# A nanobody against an ABC-type dipeptide transporter

The nanobody covered a patch of an ABC-type dipeptide transporter formed by several helices and their neighbouring loops, including a stretch near the end of the chain. This surface mixed small and hydrophobic residues with a few charged ones. All structures and outcomes here were computed with a structural model, so they are plausible predictions that no experiment has checked.

Target sequence: MALLTLQDLHVSFHSPDRGCVEAVRGVSLQAQPGETLAVVGESGAGKSQLLHAVMGLLPRNARATGSVQFAGTQLLGQPAALLNRYRGSRIAMIFQDPMTSLNPLLTIGQQLTEVLTTHQHLKTPAARAKAIAMLEQVRINDASRRFDSYPHELSGGMRQRVMIAMALLCEPDLLIADEPTTALDVTVQSEIIALLQAIRRQREMAIVLITHDLPLAGGLCERIAVMQAGKVVEEGCVDTIFANPQHPYTQHLLSASRFAYACAPQQ

Starting nanobody: EVQLVESGGGLVQPGGSLRLSCVGSGRFTDQYMFGWYRQAPGQEPEFLARIVRRGVTNYADSVKGRFTISRDLAKSTVYLQMDYLKPEDTAVYYCNAFHFLTRENAWGQGTQVTVSS

The predicted pose of the binder on its target:
Amino acid sequence: MALLTLQDLHVSFHSPDRGCVEAVRGVSLQAQPGETLAVVGESGAGKSQLLHAVMGLLPRNARATGSVQFAGTQLLGQPAALLNRYRGSRIAMIFQDPMTSLNPLLTIGQQLTEVLTTHQHLKTPAARAKAIAMLEQVRINDASRRFDSYPHELSGGMRQRVMIAMALLCEPDLLIADEPTTALDVTVQSEIIALLQAIRRQREMAIVLITHDLPLAGGLCERIAVMQAGKVVEEGCVDTIFANPQHPYTQHLLSASRFAYACAPQQ
Amino acid sequence: EVQLVESGGGLVQPGGSLRLSCVGSGRFTDQYMFGWYRQAPGQEPEFLARIVRRGVTNYADSVKGRFTISRDLAKSTVYLQMDYLKPEDTAVYYCNAFHFLTRENAWGQGTQVTVSS
């Protein structure tokens, strides 16, 4: 059974100045439990609107039609009370900018323990111990010391790891990762991706990766959906798509990587 | 940083066969995509064959059915089996390794293949 099913999803926006803009134009996708699916494409392809429709985060001037099912339950068009049973528990998100999730005025430990005391009703000593253990799971060195750090005292990669730790506190069935490494240098990016792979194997958690970075999708994910102009133009096993892309847009995106491979060796 | 060394090139008669090897200095993992390219003097490099993680392959039309790419991750080696060679196959042959996560993009120095009587 699929964990997440999108069926004929349309998302449009209405503005007085520009009329109707169709951002998602009939997208159908599935993710199985424990599966990694990449949704790739250039900026403006509709990836963010697709995510916002799934999470019930579309603005009021947007309309969505079709179906978004999670574990057999329709999420599209549901009241916030129903959606909140899934958001932050069974479905978690991580974002490109960890400061979207982190309060700069609080230490890392204050923020993690607040989640635990509020949602799991742990007393402060138990919440501290569990928060430190979670920081260790996301491979933060010297977790006891970093527990007392503010976000600005951490590297970009460490802030990303803390955001992942916060998302994992709820033990989700699905993690949606929206451009999770785009702001990081290549070395740090590699470390975060390795961390996500390790967590997925340990927890049997599905990952939907939203990225414009096709090599990253190739390295992390089992399946790929290529989006252009609001539509999925090609979908399949990542290895098959990378070996022999069929759609001209997919060929174009991979050509930049192939062009780099095809550059004549110096001397 | 992986360094690549090609071997197995040489002179062969039309219709003959050669097997090229590409040995890496470091461990190959399933995070690498490997490829073979060739370049004749004054020409742009030509893609020949690619093998992606899990072993999925693709070939250029000019060599499909005659060339076979394979790999042995335990030996850190990639192969190109070339059958039914033609004079048009004369070129310097290069192997390439691209690591999806680190973006390492390594090329060998090349090995000459000459097909003539």

Numbering is sequential along each chain rather than by an antibody scheme; residues numbered above 117 always belong to the target. Each design applied one or two swaps to the best design so far.

## CDR2 and the edge of CDR3

R50W+R53G came out behind the starting nanobody in the prediction. In CDR2, R50 had sat near the like-charged target R258, while R53 had formed a salt bridge with D239 and hydrogen bonds to the backbone of G218, G219 and C221. The variant could not be placed reliably on the target. Losing the R53 bonds may have outweighed any relief from repulsion, although the bulky tryptophan could also have been responsible.

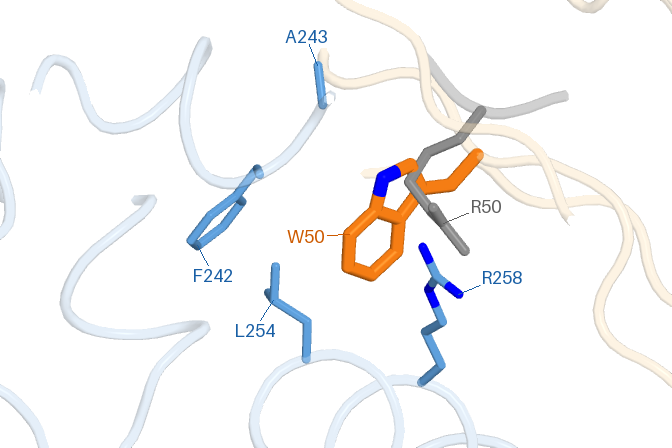
R50W near target F242, A243 and R258, with the old side chain gray, the new one orange and target residues blue. Dashes in these pictures mark polar contacts in a single prediction; some don't hold up in repeat predictions, and the text doesn't count them.

With G55S+R103Q the modelled interface improved, and both swaps were carried forward. Position 55 in CDR2 made no lasting target contact before or after. In CDR3, Q103 still lay against target P215 but replaced the salt bridge to D213 with a hydrogen bond. Binder V52 lost its contact with F242, and R53 its bonds to G219 and C221. These contacts do not explain the gain.

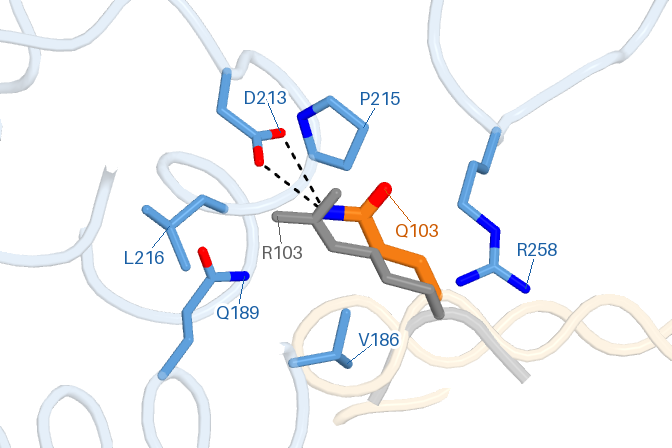
R103Q beside target D213, P215, L216 and R258.

R50K+V56I was less likely to bind, by the model. In the best design so far, R50 hydrogen-bonded to the backbone of target A243 and rested against A243 and Y261. Lysine bonded to the F242 backbone instead and lost Y261, while I56 touched D239 just as valine had. The visible change was at position 50, but either CDR2 swap could have carried the cost.

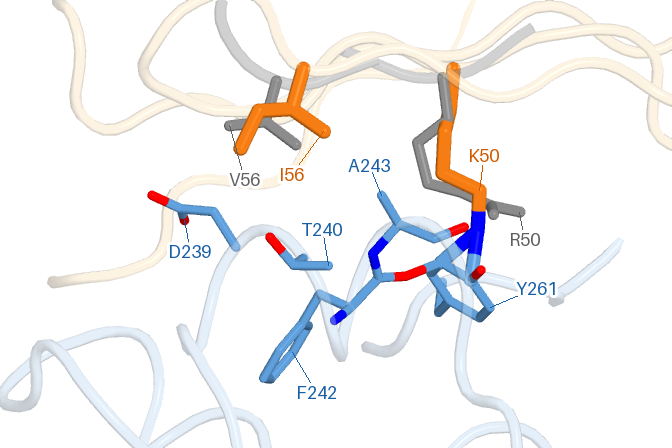
R50K+V56I with target D239, F242, A243 and Y261.

R54S alone was predicted to be severely damaging. This CDR2 arginine had formed a salt bridge with target D239, and with serine the model found no dependable arrangement of the complex. A short, neutral side chain presumably could not supply the reach or the positive charge that suited this acidic spot.

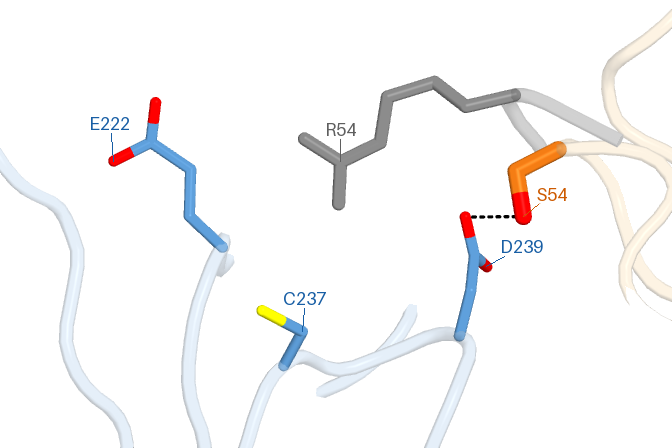
R54S near target E222, C237 and D239.

R53Y+N58G fell far behind in the prediction. Binder R53 had paired with target D239 and bonded to the G218 backbone, while N58 had bonded to the A243 backbone and lain against A243 and N244. The variant's placement was too uncertain to give new contacts. Tyrosine lacks the charge and glycine has no side chain, so two CDR2 attachments were probably weakened at once.

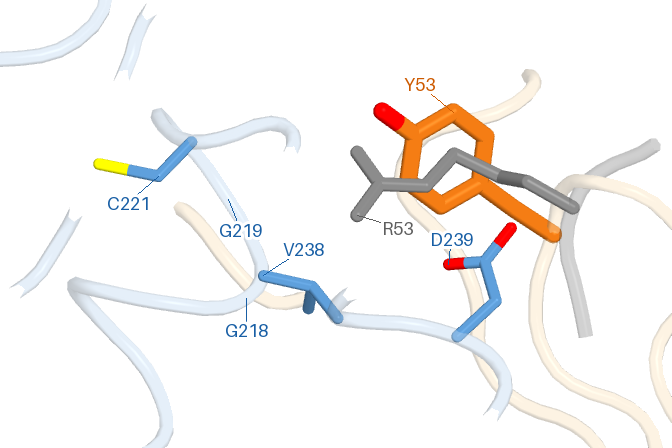
R53Y with target G218, G219, C221 and D239.

R50V+Q103K was predicted to be advantageous and became the best design so far. V50 kept the contact with target A243, giving up the backbone hydrogen bond and the contact with Y261. K103 restored a salt bridge to D213 while staying against P215. Lysine is a natural partner for aspartate, but this design alone could not divide the credit between the swaps.

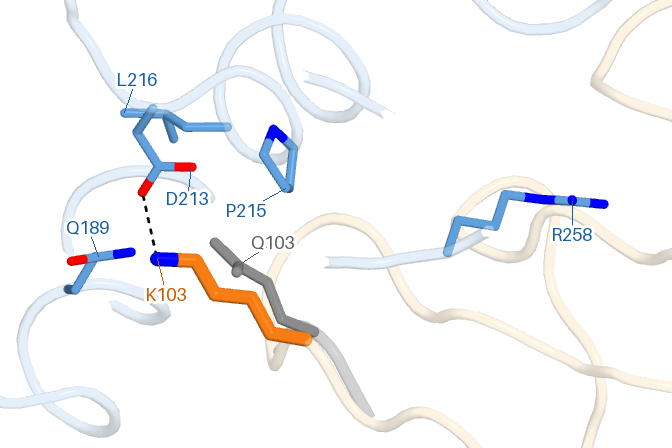
Q103K beside target D213, P215 and L216.

The reversal V50R made the modelled interface deteriorate, so valine stayed. Arginine regained its bond to the target A243 backbone and its contact with Y261, yet these added contacts brought no net benefit. Because K103 was unchanged, this comparison showed that valine itself was preferred. One possible reason is that a compact, neutral residue avoided the cost of confining a long, positive side chain near target R258.

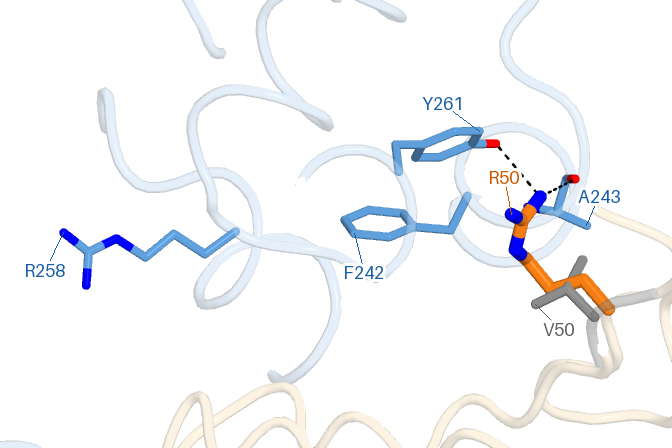
V50R among target F242, A243, R258 and Y261.

## CDR3 and the neighbouring CDR1

L101M came out behind in the prediction. Methionine in this CDR3 position touched target I193 and G219, as leucine had, but binder Q31 no longer nestled against G219. The branched, less flexible leucine may have fitted in a way that also helped keep CDR1 in place.

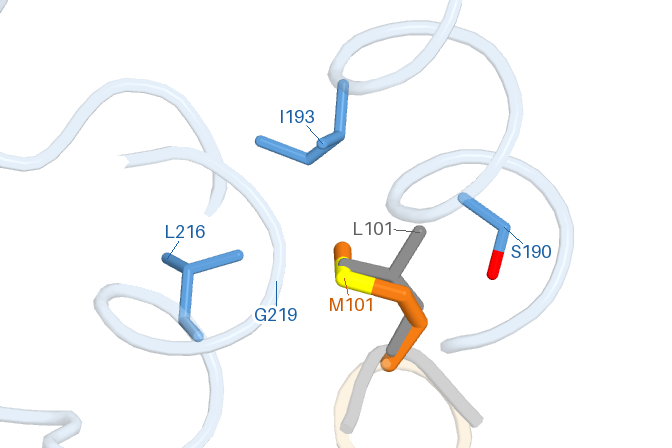
L101M with target I193, L216 and G219.

N105D made the nanobody far more likely to bind, by the model, and was carried forward. Asparagine at this CDR3 position had no consistent partner, whereas aspartate formed a salt bridge with target R258. Elsewhere, binder V52 regained F242, and L101 gained Q197 and L220. Adding a complementary charge with almost no change in size appeared to seat both CDR2 and CDR3 more closely.

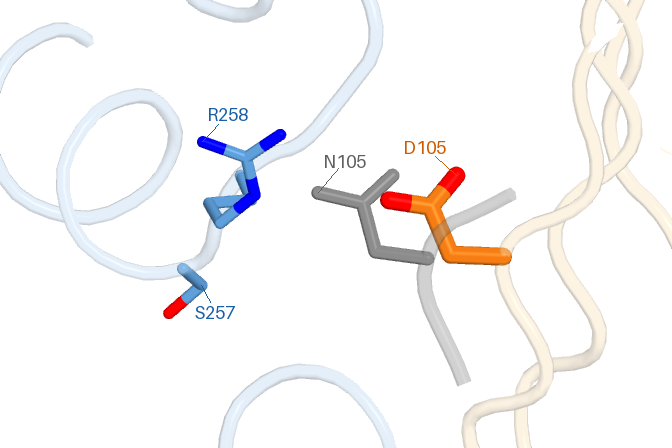
N105D beside target S257 and R258.

The modelled interface deteriorated sharply with Q31F. In CDR1, glutamine had rested on target G219 and hydrogen-bonded to its backbone; phenylalanine made no persistent contact. Binder L101 also lost Q197 and L220, and framework W107 lost C263. Glycine leaves its backbone accessible to a polar partner, a role that the aromatic ring presumably could not fill.

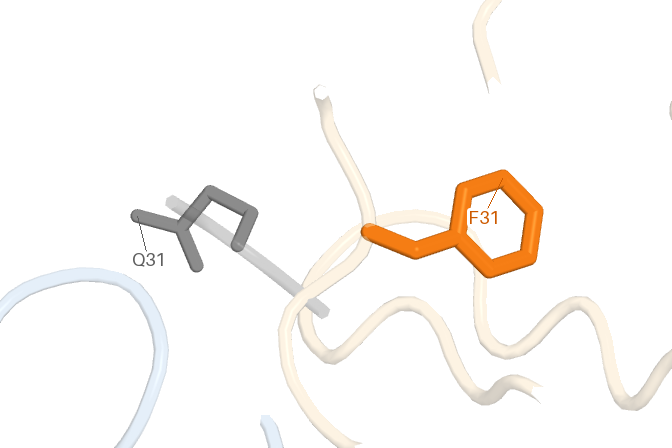
Q31F, with the old binder laid onto the new pose and no target residue close enough to be drawn.

M33I+K103H was predicted to be highly damaging. In CDR1, isoleucine kept methionine's contacts with target F242 and F259. H103 stayed against P215 but made a hydrogen bond to D213 in place of the salt bridge, and binder L101 lost Q197 and L220. Histidine is mostly uncharged at neutral pH, which may have mattered. However, neutral Q103 had been part of an earlier gain, and the altered shape at position 33 could also have contributed.

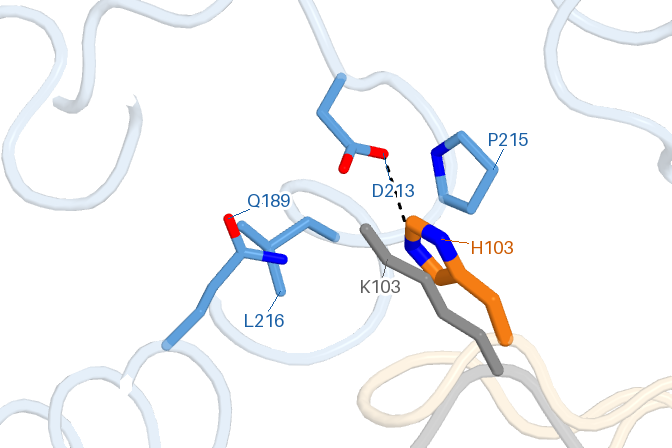
K103H near target Q189, D213, P215 and L216.

F98V+F100I left the nanobody much less likely to bind, by the model. Both CDR3 phenylalanines had lain against target P215 and F259, and F100 had also covered G218, G219 and F242. No trustworthy placement emerged for the variant. The smaller aliphatic side chains probably could not fill this broad hydrophobic area, although neither swap was tested separately.

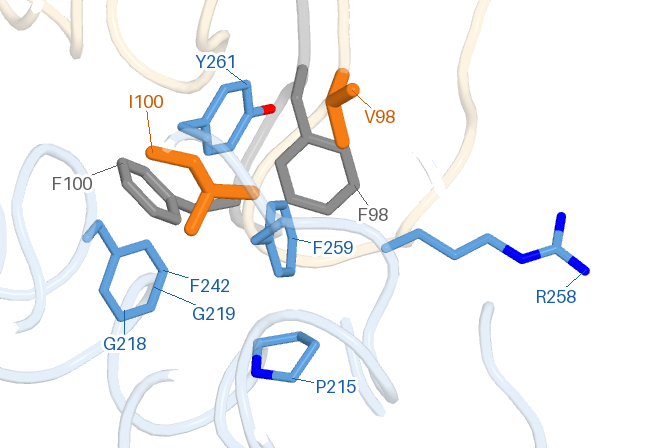
F98V+F100I with target P215, G218, G219, F242 and F259.

## Around target D239, F242 and A243

V50M+R53L came out far behind in the prediction. M50 touched target A243 as valine had. L53 still lay against D239 but lost the salt bridge and the hydrogen bond to the G218 backbone, and a new bond from the binder's R54 backbone to D239 did not compensate. Every design that replaced R53 fared worse, suggesting that its polar contacts mattered, but each also carried a second swap.

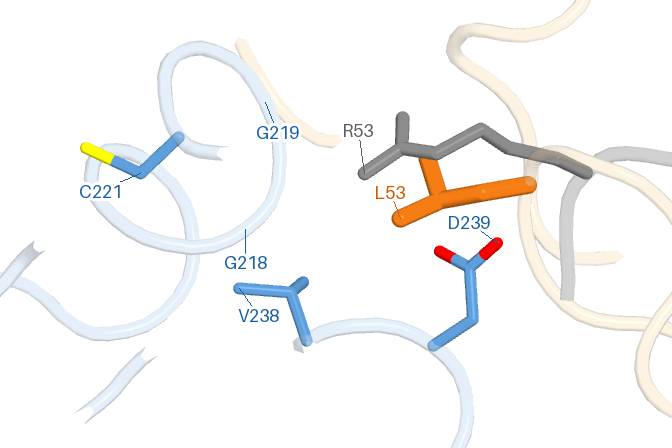
R53L beside target G218, G219, C221 and D239.

With N58Y+D105E, the modelled interface deteriorated greatly. Tyrosine remained against target A243 and N244 but lacked asparagine's hydrogen bond to the backbone. Glutamate only grazed R258 and F259, with no salt bridge, and binder L101 lost Q197 and L220. Since glutamate retained the negative charge, the pairing with R258 seemed to depend on length too, although the tyrosine may have shifted the fit.

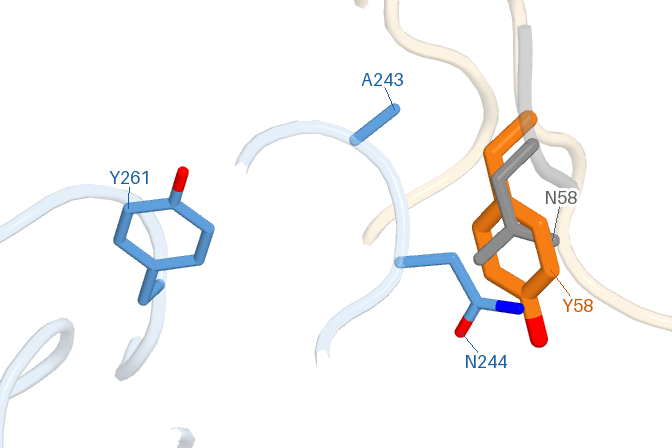
N58Y with target A243, N244 and Y261.

F100W was predicted to be strongly damaging. Tryptophan in this CDR3 position kept target G218, G219 and F242 but lost P215 and F259. Binder R53 gained a bond to the C221 backbone, while Q31 lost its hold on G219 and V52 lost F242. The larger ring probably displaced the neighbouring loops, so being aromatic was not enough at this site.

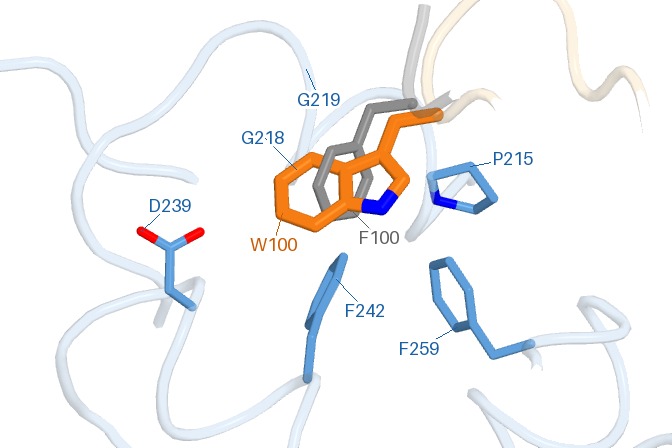
F100W among target P215, G218, G219, F242 and F259.

## The whole interface

The best design overall carried R50V+G55S+R103K+N105D and came out far ahead of the starting nanobody in the prediction, with a confidently modelled interface.

Final sequence: EVQLVESGGGLVQPGGSLRLSCVGSGRFTDQYMFGWYRQAPGQEPEFLAVIVRRSVTNYADSVKGRFTISRDLAKSTVYLQMDYLKPEDTAVYYCNAFHFLTKEDAWGQGTQVTVSS

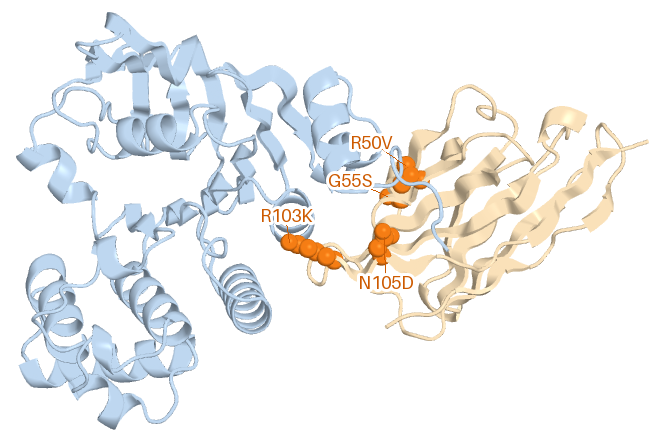
The final complex, with the target pale blue, the binder pale orange and the side chains that differ from the start as orange spheres.

The predictions favored a hydrophobic centre of closely matched shape. Binder F98 and F100 covered target P215 and F259, M33 met F242 and F259, and L101 lay against I193, Q197, G219 and L220. Compact valine at position 50 suited A243 better than arginine did. Framework Y37, P45, F47, Y94 and W107 contacted the target loop from A260 to P265, but were never varied.

Around that centre, the model favored complementary charges, most clearly a short acid at binder position 105 for target R258. The best design also paired K103 with D213 and R53 with D239, and used the amides Q31 and N58 to bond to the backbone of G219 and A243. R54 appeared worth keeping, although its earlier salt bridge was not among the final contacts, while S55 had no demonstrated role.

The predictions argued against removing R53 or R54, putting aromatic rings in place of the backbone-binding amides, and resizing the central phenylalanines. Even conservative swaps such as L101M and F100W were unfavorable, so on this surface the model favored side chains that matched in length and shape as well as in chemistry.